Interviewer: A tryptophan sits on the strand where this target, a DUF3303 domain-containing protein, meets a 90-residue minibinder. The target sequence is: MLWYCRFRWHENTRAEDVRRRVLEQHEAGTNKPDKIRGWYNLAGGGSGFLLVDTDDPHELTDLLQPYMDLVSWDVHAIYELRYQQMIDEFRQQLQATA

The binder starts as: DDEGKEIKLVIREKDKKGKEPEMVMRFGKEDVDIVEEFIVAFIENNYGEEAAEIAQDYLDEIEDEIDGMSSDEIQELLQELLDYLQELFS

Structure prediction before any mutation:
């Protein structure tokens, strides 16, 4: 299952605090880098998102919770759409209703 | 029908006093079972395995009620339950 995990730094969060926390969680093994499909920052800073692929709620919690004093999370359950597959599916659906 | 309607659940750390949400989950009605599992995992991490078993029992009791509810009703029920459980175990 795929998760869109948007983060936003709290107003008092400093970049050094984030770097330190990320390294601490890396050494602890809780970042689960093999489950992170993507990690993106907004170009303006202070916000971004992870794409996390897991079916285990404990893995998701272990990954996100250690940062909750530094960031707020906005988490969406998502699914991937593949362009050509969706085009084919939409064509079939419209023919069935026609 | 509730197709495409979002359910929102706000999850706070136990030491925060409701100023800013620490985590917001947004999901569809079809994902309720997975979100319930996440609630139990969150309770276990913060309050231990015995608390998680109690949380699971409450979620099991409301499962039949959820099966006929709208997305808005599910949101209210799960949010009230989560708030109650966090108060109970705090």
């Amino acid at each position: 299952m795929l998760w869109y995990c948007r983060f936003r730094w709290h107003e008092n969060t400093r970049a050094e605090d984030v770097r330190r926390r990320v390294l601490e969680q890396h050494e602890a093994g809780t970042n689960k880098p093999d489950k992170i499909r993507g990690w993106y920052n907004l170009a303006g800073g202070g916000s971004g998102f992870l794409l996390v692929d897991t079916d285990d709620p404990h893995e998701l919690t272990d990954l996100l919770q250690p940062y909750m004093d530094l960031v707020s999370w906005d988490v969406h359950a998502i699914y991937e759409l593949r362009y050509q597959q969706m085009i084919d599916e939409f064509r079939q659906q419209l023919q069935a209703t026609a | 029908d509730d197709e495409g309607k979002e359910i929102k659940l706000v999850i706070r750390e136990k030491d925060k006093k409701g100023k800013e949400p620490e985590m917001v989950m947004r999901f569809g009605k079809e994902d309720v079972d997975i979100v319930e599992e996440f609630i139990v995992a969150f309770i276990e991490n913060n309050y231990g395995e015995e608390a998680a078993e109690i949380a699971q029992d409450y979620l099991d009791e409301i499962e039949d009620e959820i099966d006929g509810m709208s997305s808005d009703e599910i949101q209210e029920l799960l949010q009230e339950l989560l708030d109650y459980l966090q108060e109970l175990f705090s």

How do the two fit together?

Designer: That tryptophan is the target's W73. The binder's second strand pairs with the strand carrying it, while the binder's first helix lies against a target helix. Every structure and outcome here is a computed prediction, with nothing measured in a lab. Each round is compared with the parent sequence, the best design so far.

Interviewer: Is V24I, in the binder's second strand, tolerated without loss of affinity?

Designer: Yes, predicted affinity is about unchanged, and the parent stays. Both residues make backbone hydrogen bonds with target W73 and V75, which need no particular side chain.

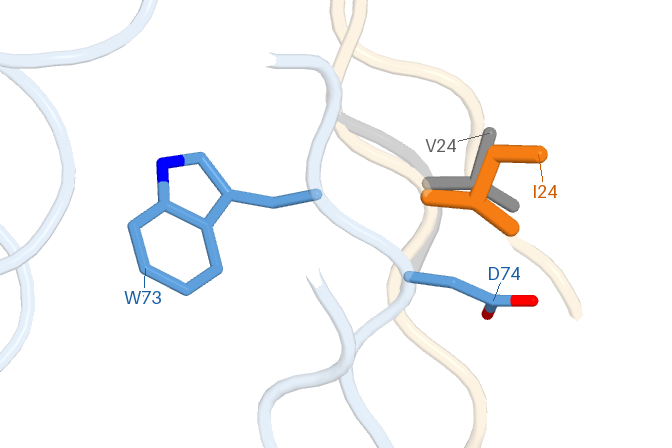
V24I beside target W73 and D74, with the old side chain gray, the new one orange and target residues blue. Only one of the repeated predictions is pictured each time, with dashes for its possible hydrogen bonds; the text goes by what most predictions agree on, which may be fewer bonds.

Interviewer: Does N46Y, in the first helix, improve or worsen binding?

Designer: It worsens predicted binding and is dropped. The asparagine hydrogen-bonds to target Q65. With tyrosine, the binder cannot be placed reliably, so crowding by the ring is only a guess.

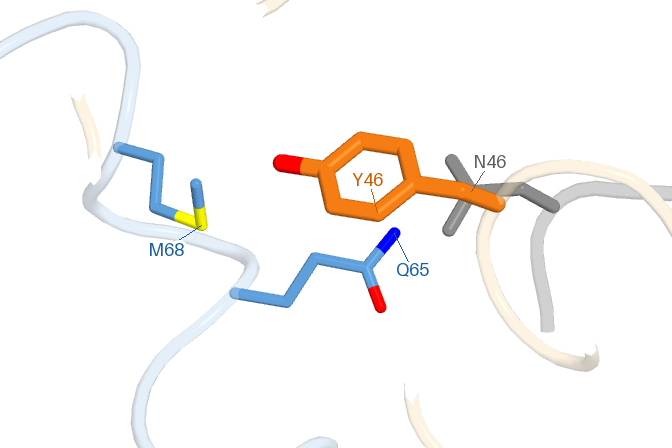
N46Y with target Q65 and M68.

Interviewer: Is E6K, in the first strand, likely to be harmful?

Designer: No, it is predicted to be neutral, so E6 stays. Either side chain only grazes target H76, which may be why reversing the charge matters little.

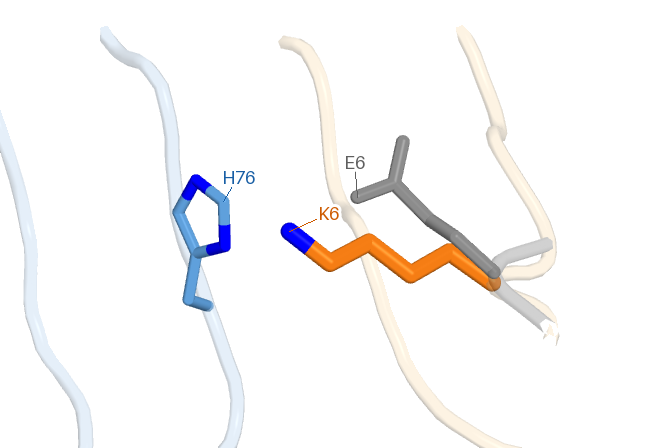
E6K with target H76.

Interviewer: Is E13Q, in the same strand, tolerated?

Designer: Yes, with similar computed affinity, though it isn't adopted. Glutamine rests against target M68 as glutamate does, suggesting that this contact needs no charge.

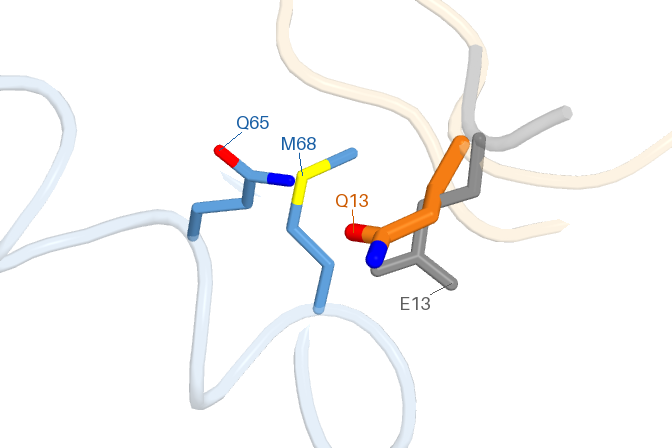
E13Q with target Q65 and M68.

Interviewer: Does I34Q, in the first helix, help or hurt?

Designer: Neither, by prediction, so I34 remains. Isoleucine lies against target M1 and W3, while the more polar glutamine keeps only M1, at no apparent cost.

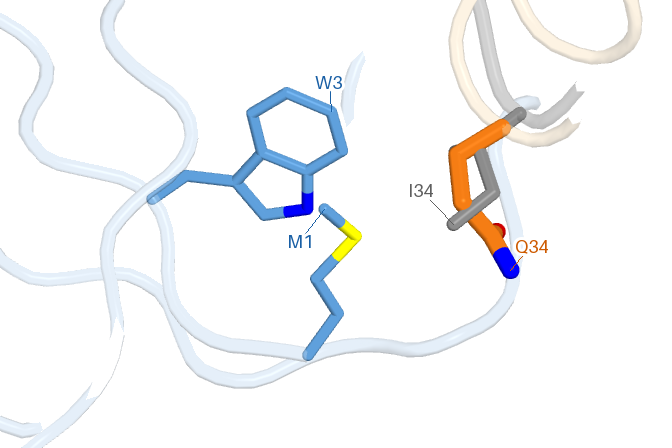
I34Q with target M1 and W3.

Interviewer: Is M23Q, in the second strand, likely to harm binding?

Designer: Yes, predicted binding weakens, and it is discarded. Methionine nestles among target L64, M68, W73 and V75. Glutamine yields no dependable structure, but its polar amide probably suits that greasy patch poorly.

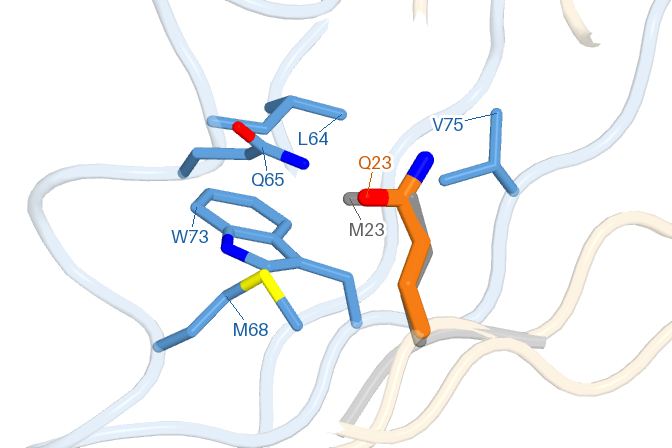
M23Q with target L64, Q65, M68, W73 and V75.

Interviewer: Can that strand take P21N without losing affinity?

Designer: Yes, and predicted affinity even improves, making this the parent sequence. Proline has no steady contact, whereas asparagine meets target M68. Binder K19 gains a hydrogen bond to target H10, while binder E22 loses its backbone bond to target W73 and binder N45 leaves target T61. Removing the rigid proline may let the strand resettle.

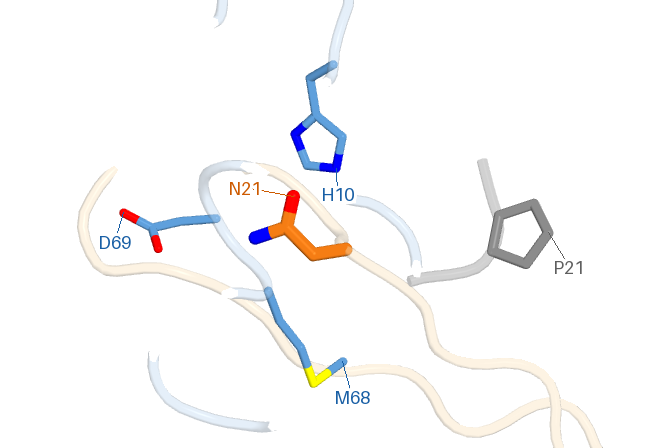
P21N with target H10, M68 and D69, the old binder laid onto the new pose.

Interviewer: Do R26Y in the second strand and F38Y in the first helix together improve or worsen binding?

Designer: Neither; the pair is modelled as neutral and isn't kept. Position 26 loses its salt bridge to target D74 but keeps its packing and backbone bonds. Y38 holds on to target L60, leaves T61, reaches D56 and P57, and hydrogen-bonds to W3. Gains and losses might cancel.

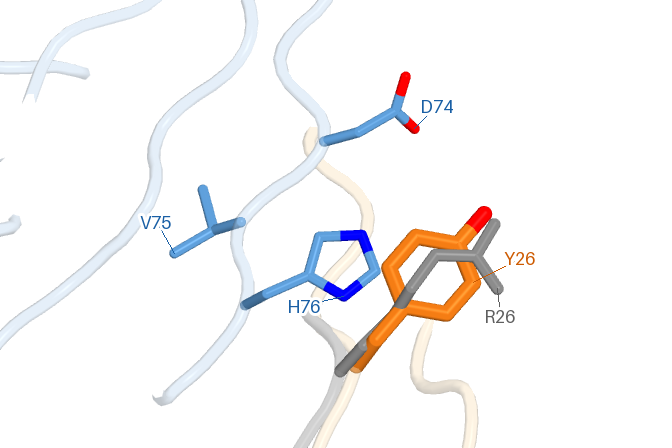
R26Y with target D74, V75 and H76.

Interviewer: Is A41P, in the first helix, likely to be harmful?

Designer: Yes, computed binding is worse, so A41 stays. Alanine touches target P57 and H58, proline only H58, and neighbouring contacts shift. Proline lacks a backbone amide hydrogen and may distort the helix.

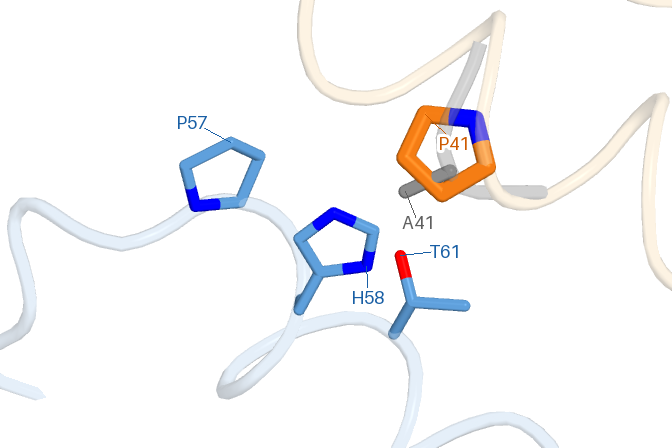
A41P with target P57, H58 and T61.

Interviewer: Is N46R tolerated?

Designer: Yes, expected affinity is about the same, and the parent stands. The hydrogen bond to target Q65 gives way to a glancing touch, so that bond seems dispensable.

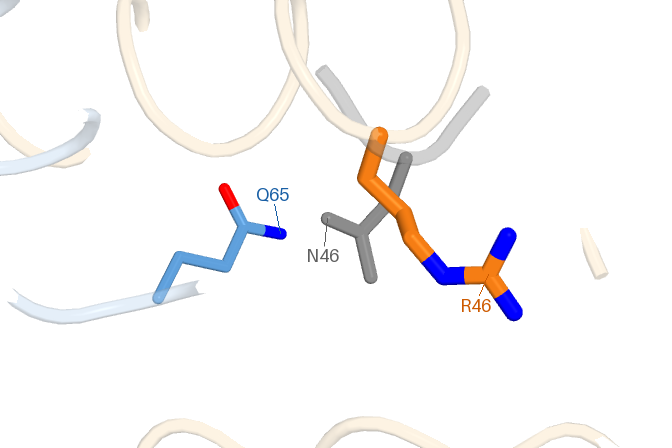
N46R with target Q65.

Interviewer: Can you tell me whether M23Y improves or worsens binding?

Designer: It worsens predicted binding greatly and is rejected. No trustworthy arrangement emerges. Methionine can bend into the hollow around target L64, M68, W73 and V75, where a rigid ring with a polar tip plausibly cannot fit.

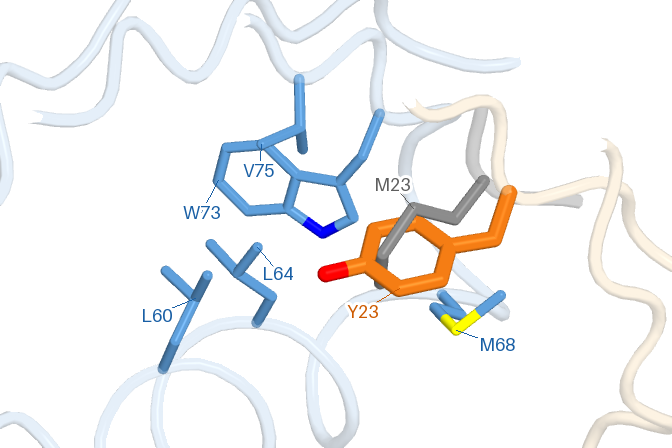
M23Y with target L60, L64, M68, W73 and V75.

Interviewer: Would K19E, in the second strand, do harm?

Designer: No, it is predicted to be neutral, and K19 stays. Glutamate gives up the hydrogen bond to target H10 and finds no lasting partner, so that bond probably adds little.

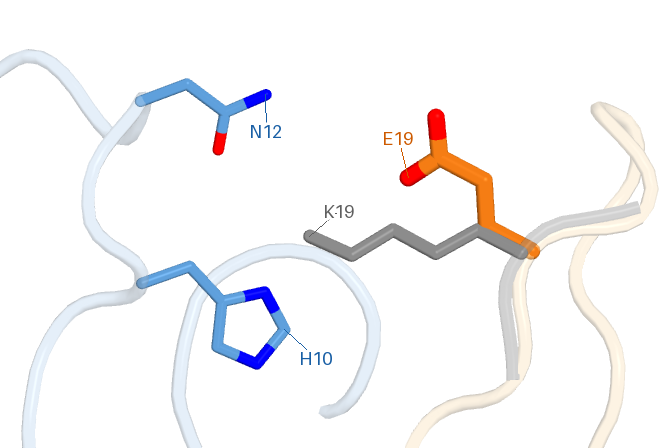
K19E with target H10 and N12.

Interviewer: Does affinity survive E44D, in the first helix?

Designer: Yes, modelled affinity holds level, and the parent is retained. Glutamate skims target H58, and the shorter aspartate sits against it more fully without evident benefit.

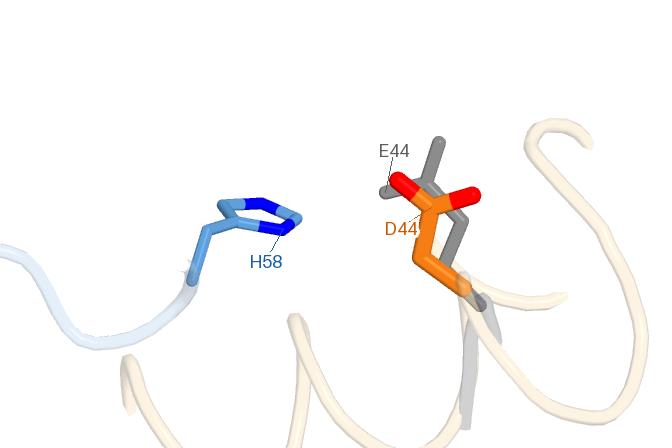
E44D with target H58.

Interviewer: Does N46A improve or worsen binding?

Designer: It improves predicted binding and joins the parent sequence. Alanine loses the hydrogen bond and only brushes target Q65. Meanwhile binder F42 gains target T61 and M68, binder D15 reaches target D69, and binder E13 leaves M68. A small residue may let its neighbours settle closer, whereas flexible arginine might merely swing aside and tyrosine obstruct.

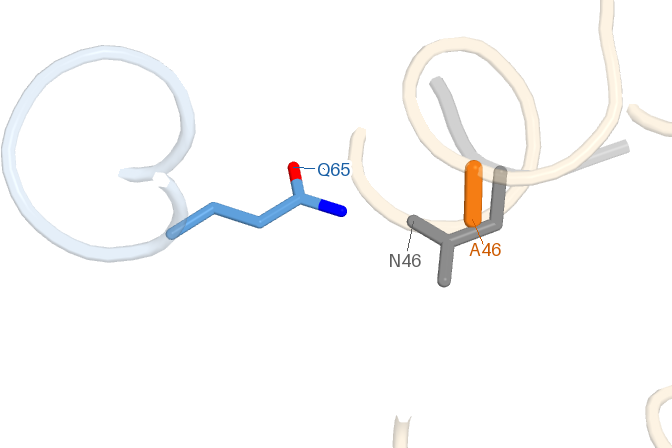
N46A with target Q65.

Interviewer: Is D31L, in the loop before the first helix, likely to hurt?

Designer: No, the prediction is neutral, so D31 remains. Both residues lean on target M1, and a greasier one offers no clear advantage.

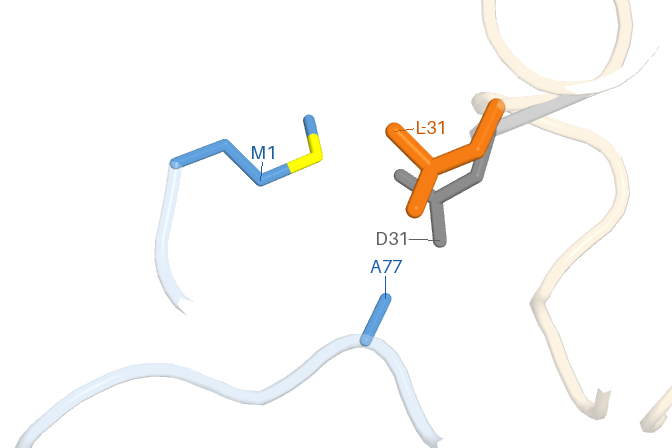
D31L with target M1 and A77.

Interviewer: Is R26S tolerated without loss of affinity?

Designer: Yes, computed affinity is much the same, and the parent stays. Serine loses the salt bridge and packing with target D74, but keeps contact with H76 and backbone bonds to V75 and A77. Strand pairing seems to matter more than charge here.

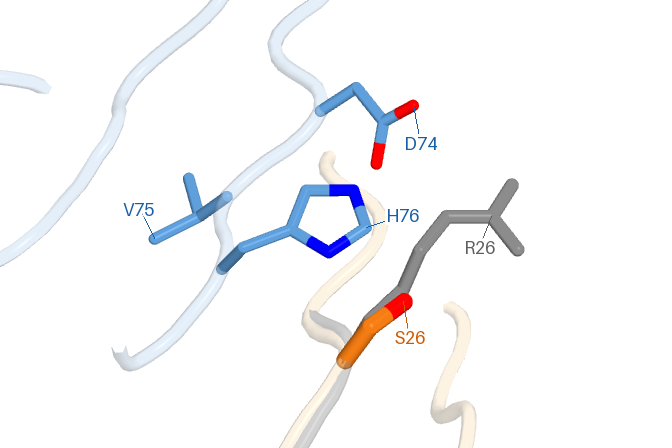
R26S with target D74, V75 and H76.

Interviewer: Do D31G in the loop and F42V in the first helix help or hurt?

Designer: Together they hurt predicted binding badly and are dropped. Glycine lets go of target M1. Valine keeps target T61 but loses phenylalanine's contacts with Q65 and M68. Binder M25 and I34 also lose target V75 and W3, respectively. A looser loop, the missing ring or both could be responsible.

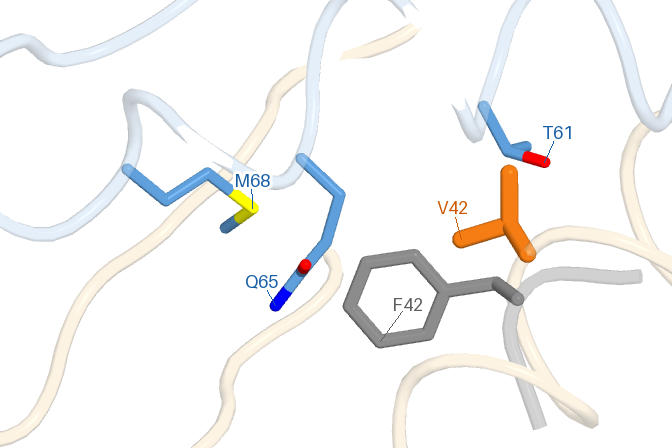
F42V with target T61, Q65 and M68.

Interviewer: Is I11F, in the first strand, combined with V24I likely to be harmful?

Designer: No, the pair is predicted to be beneficial, and both enter the parent sequence. Position 11 only skirts target M68, before and after. I24 keeps its backbone bonds and now lies against target D74. Binder N45 gains a hydrogen bond to target T61 and contact with Q65, while binder F42 leaves T61. V24I alone is neutral in an earlier parent, but neither change is isolated in this one.

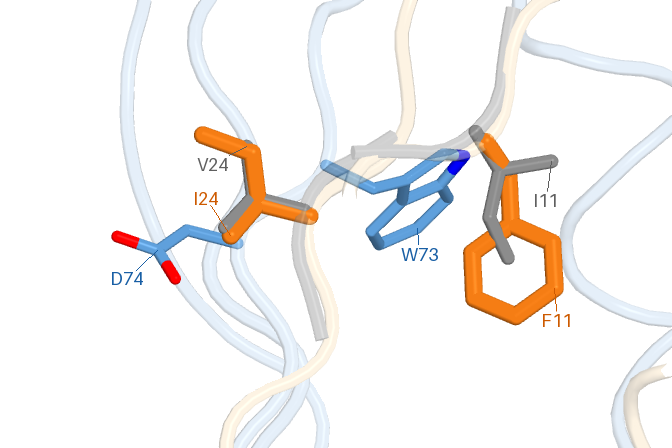
V24I and I11F with target W73 and D74.

Interviewer: Are G28P in the second strand and F38T in the first helix tolerated together?

Designer: Yes, predicted affinity even rises, and both carry forward. Proline meets target A77, where glycine has no stable contact. Threonine trades phenylalanine's packing against target L60 and T61 for a light touch on P57 and T61. Binder M25 moves from target W3 to L60, binder F27 takes up W3, and binder R26 hydrogen-bonds to target H76. Repacking may explain the gain, but the credit can't be divided.

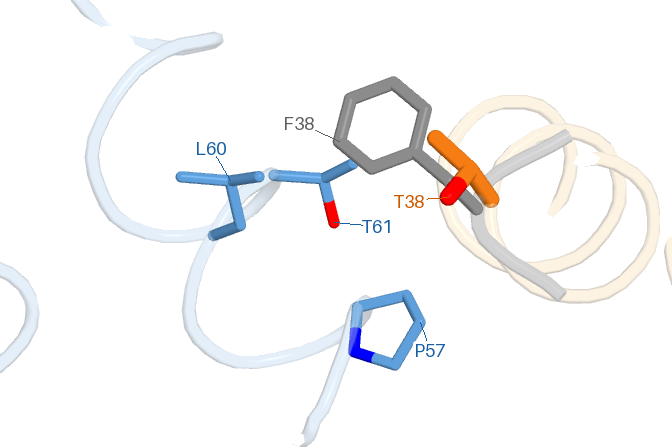
F38T with target P57, L60 and T61.

Interviewer: Which design is best overall?

Designer: The one carrying I11F, P21N, V24I, G28P, F38T and N46A, which is predicted to bind far better than the start. Its sequence is: DDEGKEIKLVFREKDKKGKENEMIMRFPKEDVDIVEETIVAFIENAYGEEAAEIAQDYLDEIEDEIDGMSSDEIQELLQELLDYLQELFS

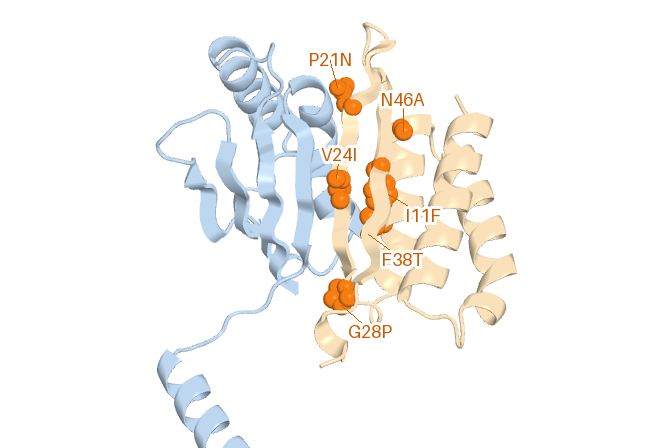
The whole final complex, with the target pale blue, the binder pale orange and side chains that differ from the start as orange spheres.

Interviewer: So what does this target want from a binder?

Designer: The predictions favor a strand that pairs with target W73, V75 and A77 through the backbone of binder positions 24 and 26. Beside it, they favor a flexible, nonpolar methionine at 23, against target L64, M68 and W73, and asparagine over proline at 21.

On the binder's helix, the favored arrangement has an aromatic F42 against target Q65 and M68, a polar N45 hydrogen-bonding to target T61, D62 and Q65, and a small alanine at 46. Binder F11 with I24, and P28 with T38, are supported only as pairs. Charge at binder positions 6, 13, 19 and 26 appears to matter little.

The predictions argue against glutamine or tyrosine at binder position 23, proline at 41, tyrosine at 46, and glycine at 31 combined with valine at 42.